User: The target is a REP-associated tyrosine transposase from Bacillota: MPREARKKSKTGIYHIIWRGANRQEIFHDNEDWTKFLEILKKYKKNCELIIYAWCLMSNHVHLLIKEGNENISATMKRIGVSYVGYYNWKYRTTGHLFQDRFKSEGIENRKYFLTVVRYIHQNPVKAGMVNQPAEWRWSSYRGY

The starting design is an antibody Fv: VH: QVQLQQSGPGLVKPSGTLSLTCAVSGASVLGNAFLSWVRQSPGRGLEWIGGIHKRSGINYSPSLKSRVTMSVDQPKNQFSLHLTSVTAADTAVYYCARTVPPNSYWGQGTLVTVSS VL: DIQLTQSPSSLSVSVGDRVTITCRASQAIGYNLAWYQQKPGKAPKLLLYAVDLFGSGVPSRFSGSGSGTDFTLTISSLQPEDFATYYCQHYGRLSFFGGGTKVEIK

Computed backbone of the complex, before any changes:
Amino acid sequence: MPREARKKSKTGIYHIIWRGANRQEIFHDNEDWTKFLEILKKYKKNCELIIYAWCLMSNHVHLLIKEGNENISATMKRIGVSYVGYYNWKYRTTGHLFQDRFKSEGIENRKYFLTVVRYIHQNPVKAGMVNQPAEWRWSSYRGY
Amino acid sequence: QVQLQQSGPGLVKPSGTLSLTCAVSGASVLGNAFLSWVRQSPGRGLEWIGGIHKRSGINYSPSLKSRVTMSVDQPKNQFSLHLTSVTAADTAVYYCARTVPPNSYWGQGTLVTVSS
Amino acid sequence: DIQLTQSPSSLSVSVGDRVTITCRASQAIGYNLAWYQQKPGKAPKLLLYAVDLFGSGVPSRFSGSGSGTDFTLTISSLQPEDFATYYCQHYGRLSFFGGGTKVEIK
Repeated sequence: MPREARKKSKTGIYHIIWRGANRQEIFHDNEDWTKFLEILKKYKKNCELIIYAWCLMSNHVHLLIKEGNENISATMKRIGVSYVGYYNWKYRTTGHLFQDRFKSEGIENRKYFLTVVRYIHQNPVKAGMVNQPAEWRWSSYRGY
Repeated sequence: QVQLQQSGPGLVKPSGTLSLTCAVSGASVLGNAFLSWVRQSPGRGLEWIGGIHKRSGINYSPSLKSRVTMSVDQPKNQFSLHLTSVTAADTAVYYCARTVPPNSYWGQGTLVTVSS
Repeated sequence: DIQLTQSPSSLSVSVGDRVTITCRASQAIGYNLAWYQQKPGKAPKLLLYAVDLFGSGVPSRFSGSGSGTDFTLTISSLQPEDFATYYCQHYGRLSFFGGGTKVEIK
């Protein structure tokens, strides 16, 4: 069967999970996490995204965003190409850093939206990386 | 500010060994940086010689691989290039570089002449 | 064994001109393409990496585009300090440079 097109959200709001290919780490030092955030800020401005919540883990990212002036797949491709360009330049690697397709889920009601916000911010605690969400500097939790 | 200062002889006899050193100030030589050597002969373009990164290891240009060695001296905060069995074709300006995106810092260049 | 062909080999242009330089790879290289500027007697300066990501302190009049095998460096309005030689580079485990494009005053 051919691959299905990504389901569109009625609200334009998506929970996105994007992983490193073959379970590889995508962030190795503070500069790498910082660079991904800089890229997010660039495309938030340029594509008029709304970013509700985010968390950067060592081998994947979680985003809760509302698509802006282009569909979410196009925006995510721009973000990915930019970060992979930085990564391959720094580490002198070639090819894909992320899995071919990110996972996405449309967010259609407020109760579930808030559940996803909590889920995203709890990821570092559930992964055993920190004891409290505020201890993980690479998430949106501290802005809440 | 990060600065790279090159040193080494500017004249090498044919069949000899070209040896250059790049001293780094303002940052650790290795860190998460990509270290490289590049050369440019008069009137020619740039030629990559090789590079070192902690995660990707050491890699050399295929055309020079049999004659080239690069190394890092962490206590002296330096990295070095050795090219053996030189000929007149190896006469060039040699540059060292240290890259951590978006920055790329280069040495001043050393003209090395291979002549008897 | 990747060859990068730059064209043209030289340009004669005036301040204010839009300048376009191309770099063609002998096989697909994805987005692993950088651009450098070099002035006589000076080390190369990184302009762009990953096709269109800026090196430190690079003016916005420089832009890059392309993917796969065909890449372009554009200077939207040439300034006096932009007269130089420009090189493309493919990078990965190994690196390769193009032959250069000399941009001269008309």

How does it sit on the target?

Reply: The structures here are modelled, so every effect on binding is a prediction rather than a measurement. HC and LC mark the antibody's heavy and light chains, and numbering is sequential along each chain.

The Fv covers a target helix and the loop after it. Target Trp89 lies among HC Thr99 and Pro101 and LC Ala34, Leu46, Tyr49 and Tyr91. HC His53 and Arg55 rest against target Tyr91, while target Arg92 meets HC Phe34, LC Tyr91 and the backbone of LC Arg93.

User: What happens with histidine in place of LC Tyr31, alanine in place of LC Tyr49 and glutamine in place of LC Tyr91?

Reply: LC Tyr31 touches target Val81, LC Tyr49 touches target Tyr86 and Trp89, and LC Tyr91 touches target Asn88, Trp89 and Arg92. Predicted affinity decreases, so the starting design remains the parent sequence. The variant has no reliable pose. Losing aromatic packing along the helix is a plausible cause, but no single mutation can be blamed.

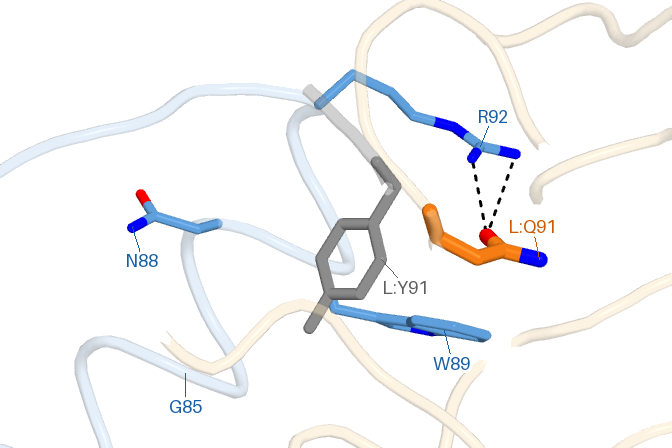
Glutamine (orange) in place of LC Tyr91 (gray), with target Gly85, Asn88, Trp89 and Arg92 in blue. In every panel, a dashed line is a polar contact in that particular model; the description keeps to bonds found in a majority of the models.

User: And tyrosine in place of HC Arg55?

Reply: This CDR-H2 arginine lies against target His28 and Tyr91. The variant scores below the parent sequence, and its contacts are uncertain. A stiff ring may fit between those residues less well than a flexible, charged side chain.

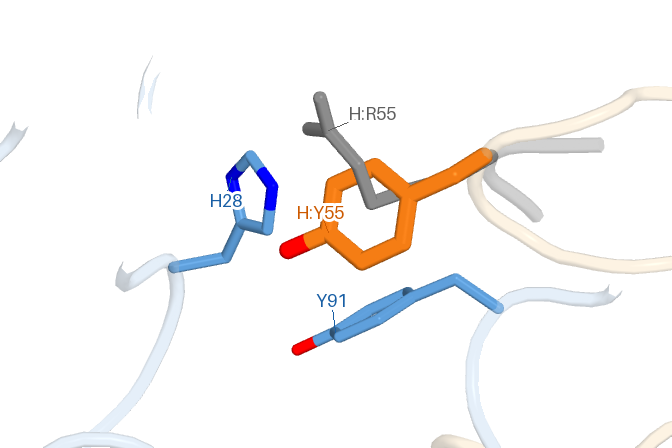
Tyrosine in place of HC Arg55, beside target His28 and Tyr91.

User: What about tryptophan in place of LC Tyr91?

Reply: The tyrosine reaches from CDR-L3 to target Asn88, Trp89 and Arg92. This variant is predicted to bind worse. It cannot be placed with confidence, but the larger ring system may crowd the space beside target Trp89.

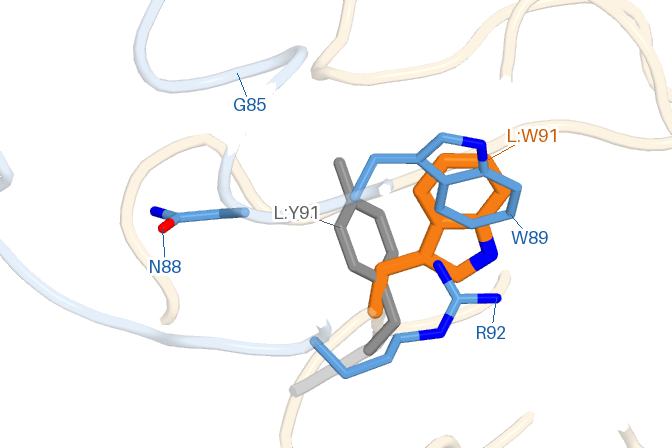
Tryptophan in place of LC Tyr91, laid onto the parent's pose near target Asn88, Trp89 and Arg92.

User: How does glutamine in place of HC Phe34 fare?

Reply: The phenylalanine, in CDR-H1, rests on target Arg92. The predicted effect is negative, and no dependable pose emerges. An aromatic face is a good partner for arginine's flat guanidinium group, and glutamine probably offers less to lean on.

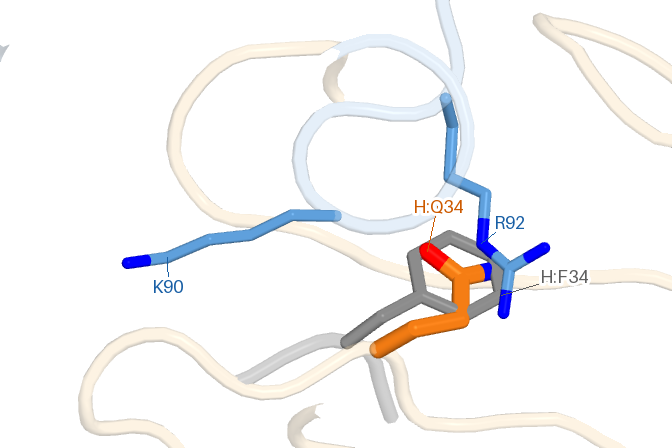
Glutamine in place of HC Phe34, with target Lys90 and Arg92.

User: What about serine in place of LC Ala34, aspartate in place of LC Tyr91 and arginine in place of LC Gly92?

Reply: The alanine and tyrosine both contact target Trp89, the tyrosine also meets target Asn88 and Arg92, and the glycine only grazes target Arg92, Thr93 and Thr94. The variant scores below the parent sequence. Its placement is unresolved and the mutations cannot be separated, though polar groups may be poor neighbours for the target's tryptophan.

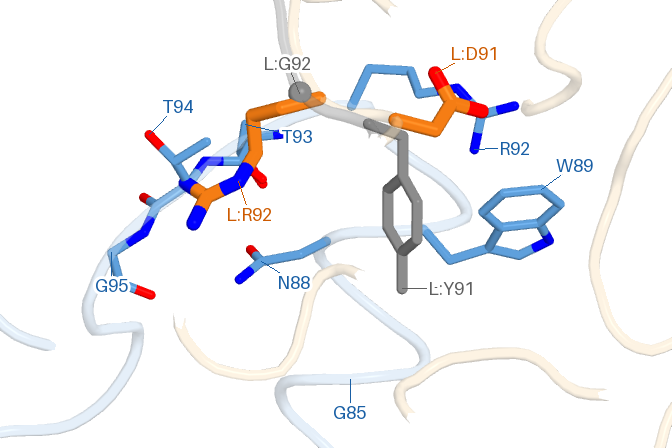
Aspartate in place of LC Tyr91 and arginine in place of LC Gly92, laid onto the parent's pose near target Asn88, Trp89, Arg92 and Thr94.

User: And phenylalanine in place of LC Tyr91?

Reply: This removes just the hydroxyl from the ring that meets target Asn88, Trp89 and Arg92. Predicted affinity increases, and the variant becomes the parent sequence. The phenylalanine still lies against target Asn88 and Trp89, though no longer Arg92. No added contact explains the gain. The site may prefer a nonpolar ring of this size, which would fit the results with tryptophan and the variants carrying glutamine or aspartate.

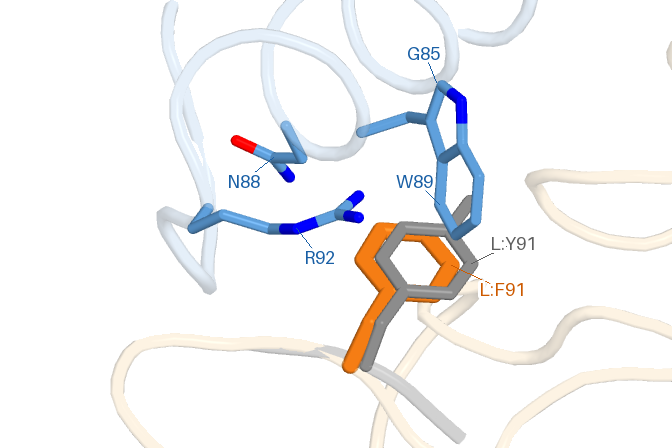
Phenylalanine in place of LC Tyr91, with target Gly85, Asn88, Trp89 and Arg92.

User: What does aspartate in place of LC Tyr49 do?

Reply: In the current parent sequence, this framework tyrosine leans on target Trp89. Predicted affinity decreases sharply. There is no trustworthy pose, but the likely cost is trading an aromatic wall for a short, charged group that needs water around it.

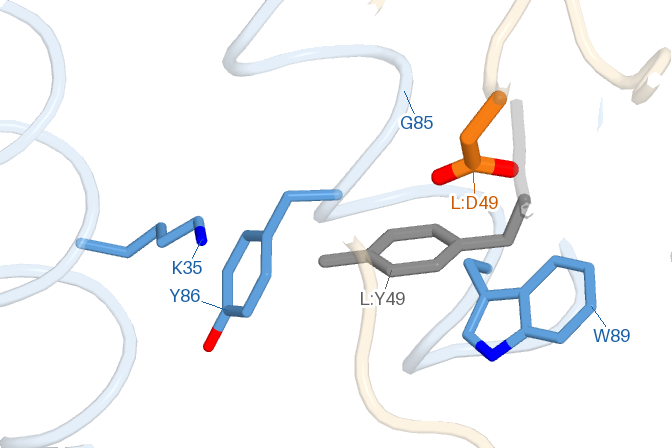
Aspartate in place of LC Tyr49, with target Lys35, Gly85, Tyr86 and Trp89.

User: How about isoleucine in place of HC Pro101, arginine in place of LC Tyr31 and glutamine in place of LC Tyr49?

Reply: The CDR-H3 proline contacts target Tyr86, Trp89 and Lys90, and the tyrosines contact target Val81 and Trp89, respectively. The combination is predicted to bind worse, with no clear binding geometry. Packing around target Trp89 may be disturbed, though each mutation's share is unknown.

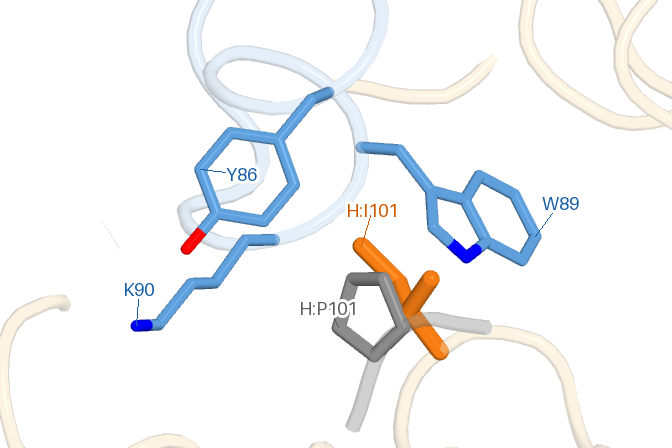
Isoleucine in place of HC Pro101, with target Tyr86, Trp89 and Lys90.

User: And aspartate in place of LC Gly92?

Reply: The glycine makes only glancing contact with target Arg92, Thr93 and Thr94. The predicted effect is strongly negative, and the new contacts cannot be assigned. There may be little room for a side chain, or CDR-L3 may need glycine's backbone freedom. Either would also fit the variant with arginine here.

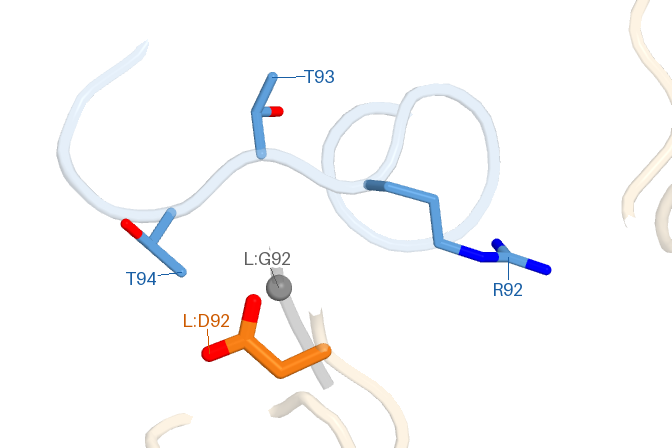
Aspartate in place of LC Gly92, beside target Arg92, Thr93 and Thr94.

User: What happens with leucine in place of LC Ala50?

Reply: This CDR-L2 alanine sits against target Gly85. The variant scores far below the parent sequence and lacks a reliable pose. Glycine lets a partner come very close to the helix, so a methyl group fits where leucine probably pushes the surfaces apart.

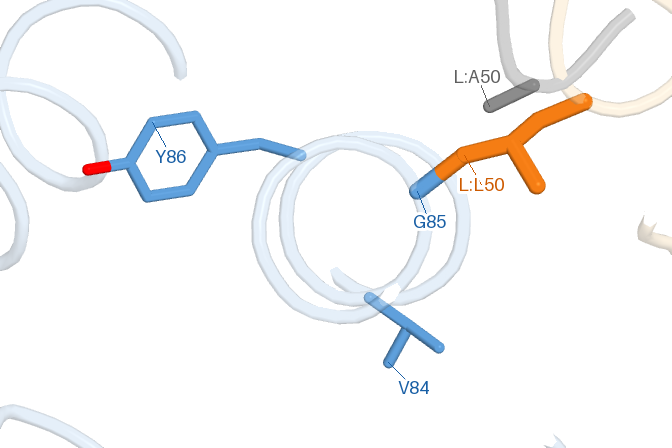
Leucine in place of LC Ala50, with target Val84, Gly85 and Tyr86.

User: What about tyrosine in place of HC Phe34?

Reply: The existing ring lies against target Arg92. Predicted affinity increases greatly, and this variant becomes the parent sequence. Tyrosine keeps that same contact, so the contacts alone do not explain so large a gain. Its ring may pair more favourably with arginine, an interaction that glutamine could not supply.

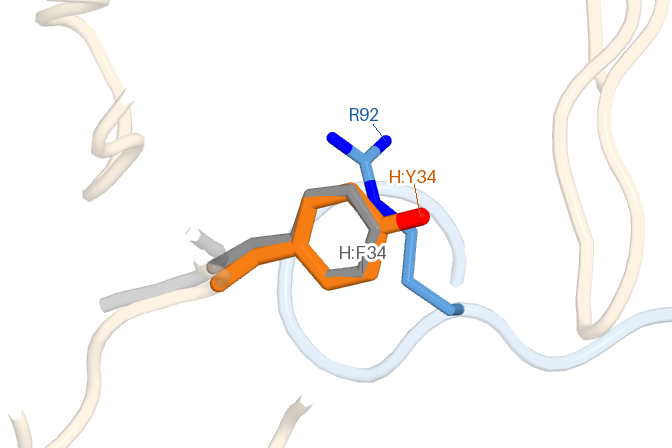
Tyrosine in place of HC Phe34, beside target Arg92.

User: How about glycine in place of LC Tyr31, phenylalanine in place of LC Leu53 and threonine in place of LC Arg93?

Reply: The tyrosine touches target Val81, the leucine touches target Tyr86, and the arginine's backbone hydrogen-bonds to that of target Arg92. The modelled interface improves, and all three mutations enter the parent sequence.

LC Gly31 only brushes target Val81 and Gly85, while LC Phe53 lies against target Lys35 and Ile39. LC Thr93 keeps the backbone bond and adds hydrogen bonding to target Thr94. Elsewhere, LC Asp52 gains a salt bridge with target Lys42, and LC Asn32 settles against target Asn88 while losing its bond to the backbone of target Thr93. HC Asn32 loses its bond to target Asp29, and HC Pro101 its packing with target Tyr86. The new contacts may outweigh the lost ones, but no mutation can take the credit alone.

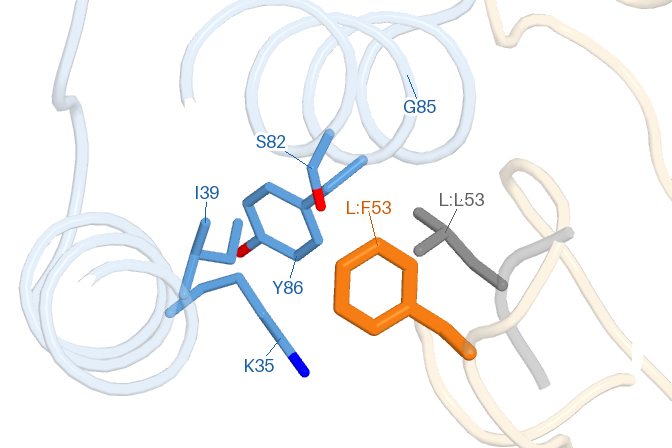
Phenylalanine in place of LC Leu53, with target Lys35, Ile39, Ser82 and Tyr86.

User: And tyrosine in place of LC Asn32?

Reply: This CDR-L1 asparagine now rests on target Asn88 and hydrogen-bonds to it. The modelled interface deteriorates markedly. Tyrosine keeps both interactions and reaches target Gly85, while HC Asn32 regains target Asp29 and LC Phe91 meets target Arg92. However, LC Thr93 loses its backbone hydrogen bonds to target Arg92 and Thr94, suggesting that the bulkier residue shifts CDR-L3 off the target loop.

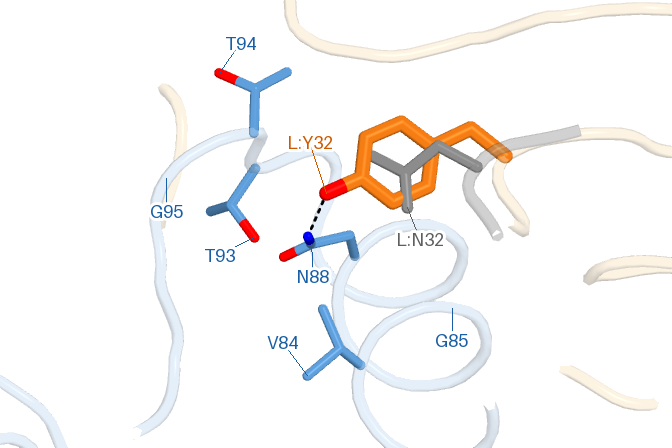
Tyrosine in place of LC Asn32, with target Gly85, Asn88, Thr93 and Thr94.

User: What does asparagine in place of HC Ser56 do?

Reply: The CDR-H2 serine hydrogen-bonds to the backbone of target Tyr91 and Arg92. The variant is predicted to bind worse, so the parent sequence stands. Asparagine keeps only the bond to target Arg92, and LC Thr93 loses its bonding to target Thr94. HC Asn32, HC Pro101 and LC Phe53 gain contacts with target Asp29, Tyr86 and Ser82, respectively, apparently without compensating. The shorter serine probably matches the target backbone better.

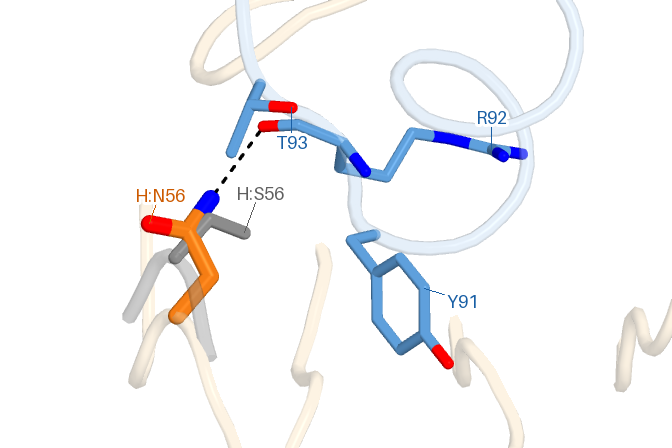
Asparagine in place of HC Ser56, with target Tyr91, Arg92 and Thr93.

User: Which variant ranks highest, and what does this target want from a binder?

Reply: The highest-ranked variant is: VH: QVQLQQSGPGLVKPSGTLSLTCAVSGASVLGNAYLSWVRQSPGRGLEWIGGIHKRSGINYSPSLKSRVTMSVDQPKNQFSLHLTSVTAADTAVYYCARTVPPNSYWGQGTLVTVSS VL: DIQLTQSPSSLSVSVGDRVTITCRASQAIGGNLAWYQQKPGKAPKLLLYAVDFFGSGVPSRFSGSGSGTDFTLTISSLQPEDFATYYCQHFGTLSFFGGGTKVEIK

It carries HC Tyr34 and LC Gly31, Phe53, Phe91 and Thr93. It is predicted to bind far better than the starting design, with a confidently modelled interface.

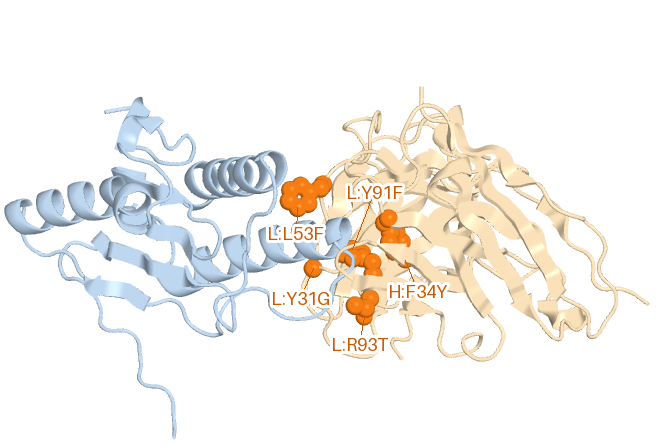
The whole final complex, with the target pale blue, the binder pale orange and side chains that differ from the start as orange spheres.

The predictions favor a largely nonpolar pocket for target Trp89, built from HC Thr99 and Pro101 and LC Ala34, Leu46, Tyr49 and Phe91. They also favor tyrosine at HC 34 against target Arg92, and arginine at HC 55 against target His28 and Tyr91. Compact polar residues suit the hydrogen-bonding sites: HC Ser56 for the target backbone, LC Asn32 for target Asn88 and LC Thr93 for target Thr94. That threonine, LC Gly31 and LC Phe53, which reaches target Lys35 and Ile39, are supported only as a set.

The predictions argue against charged or small polar replacements for the rings around target Trp89, and against extra bulk at LC 32 or LC 91. They also favor keeping LC Ala50 and Gly92 small, however modest their contacts look.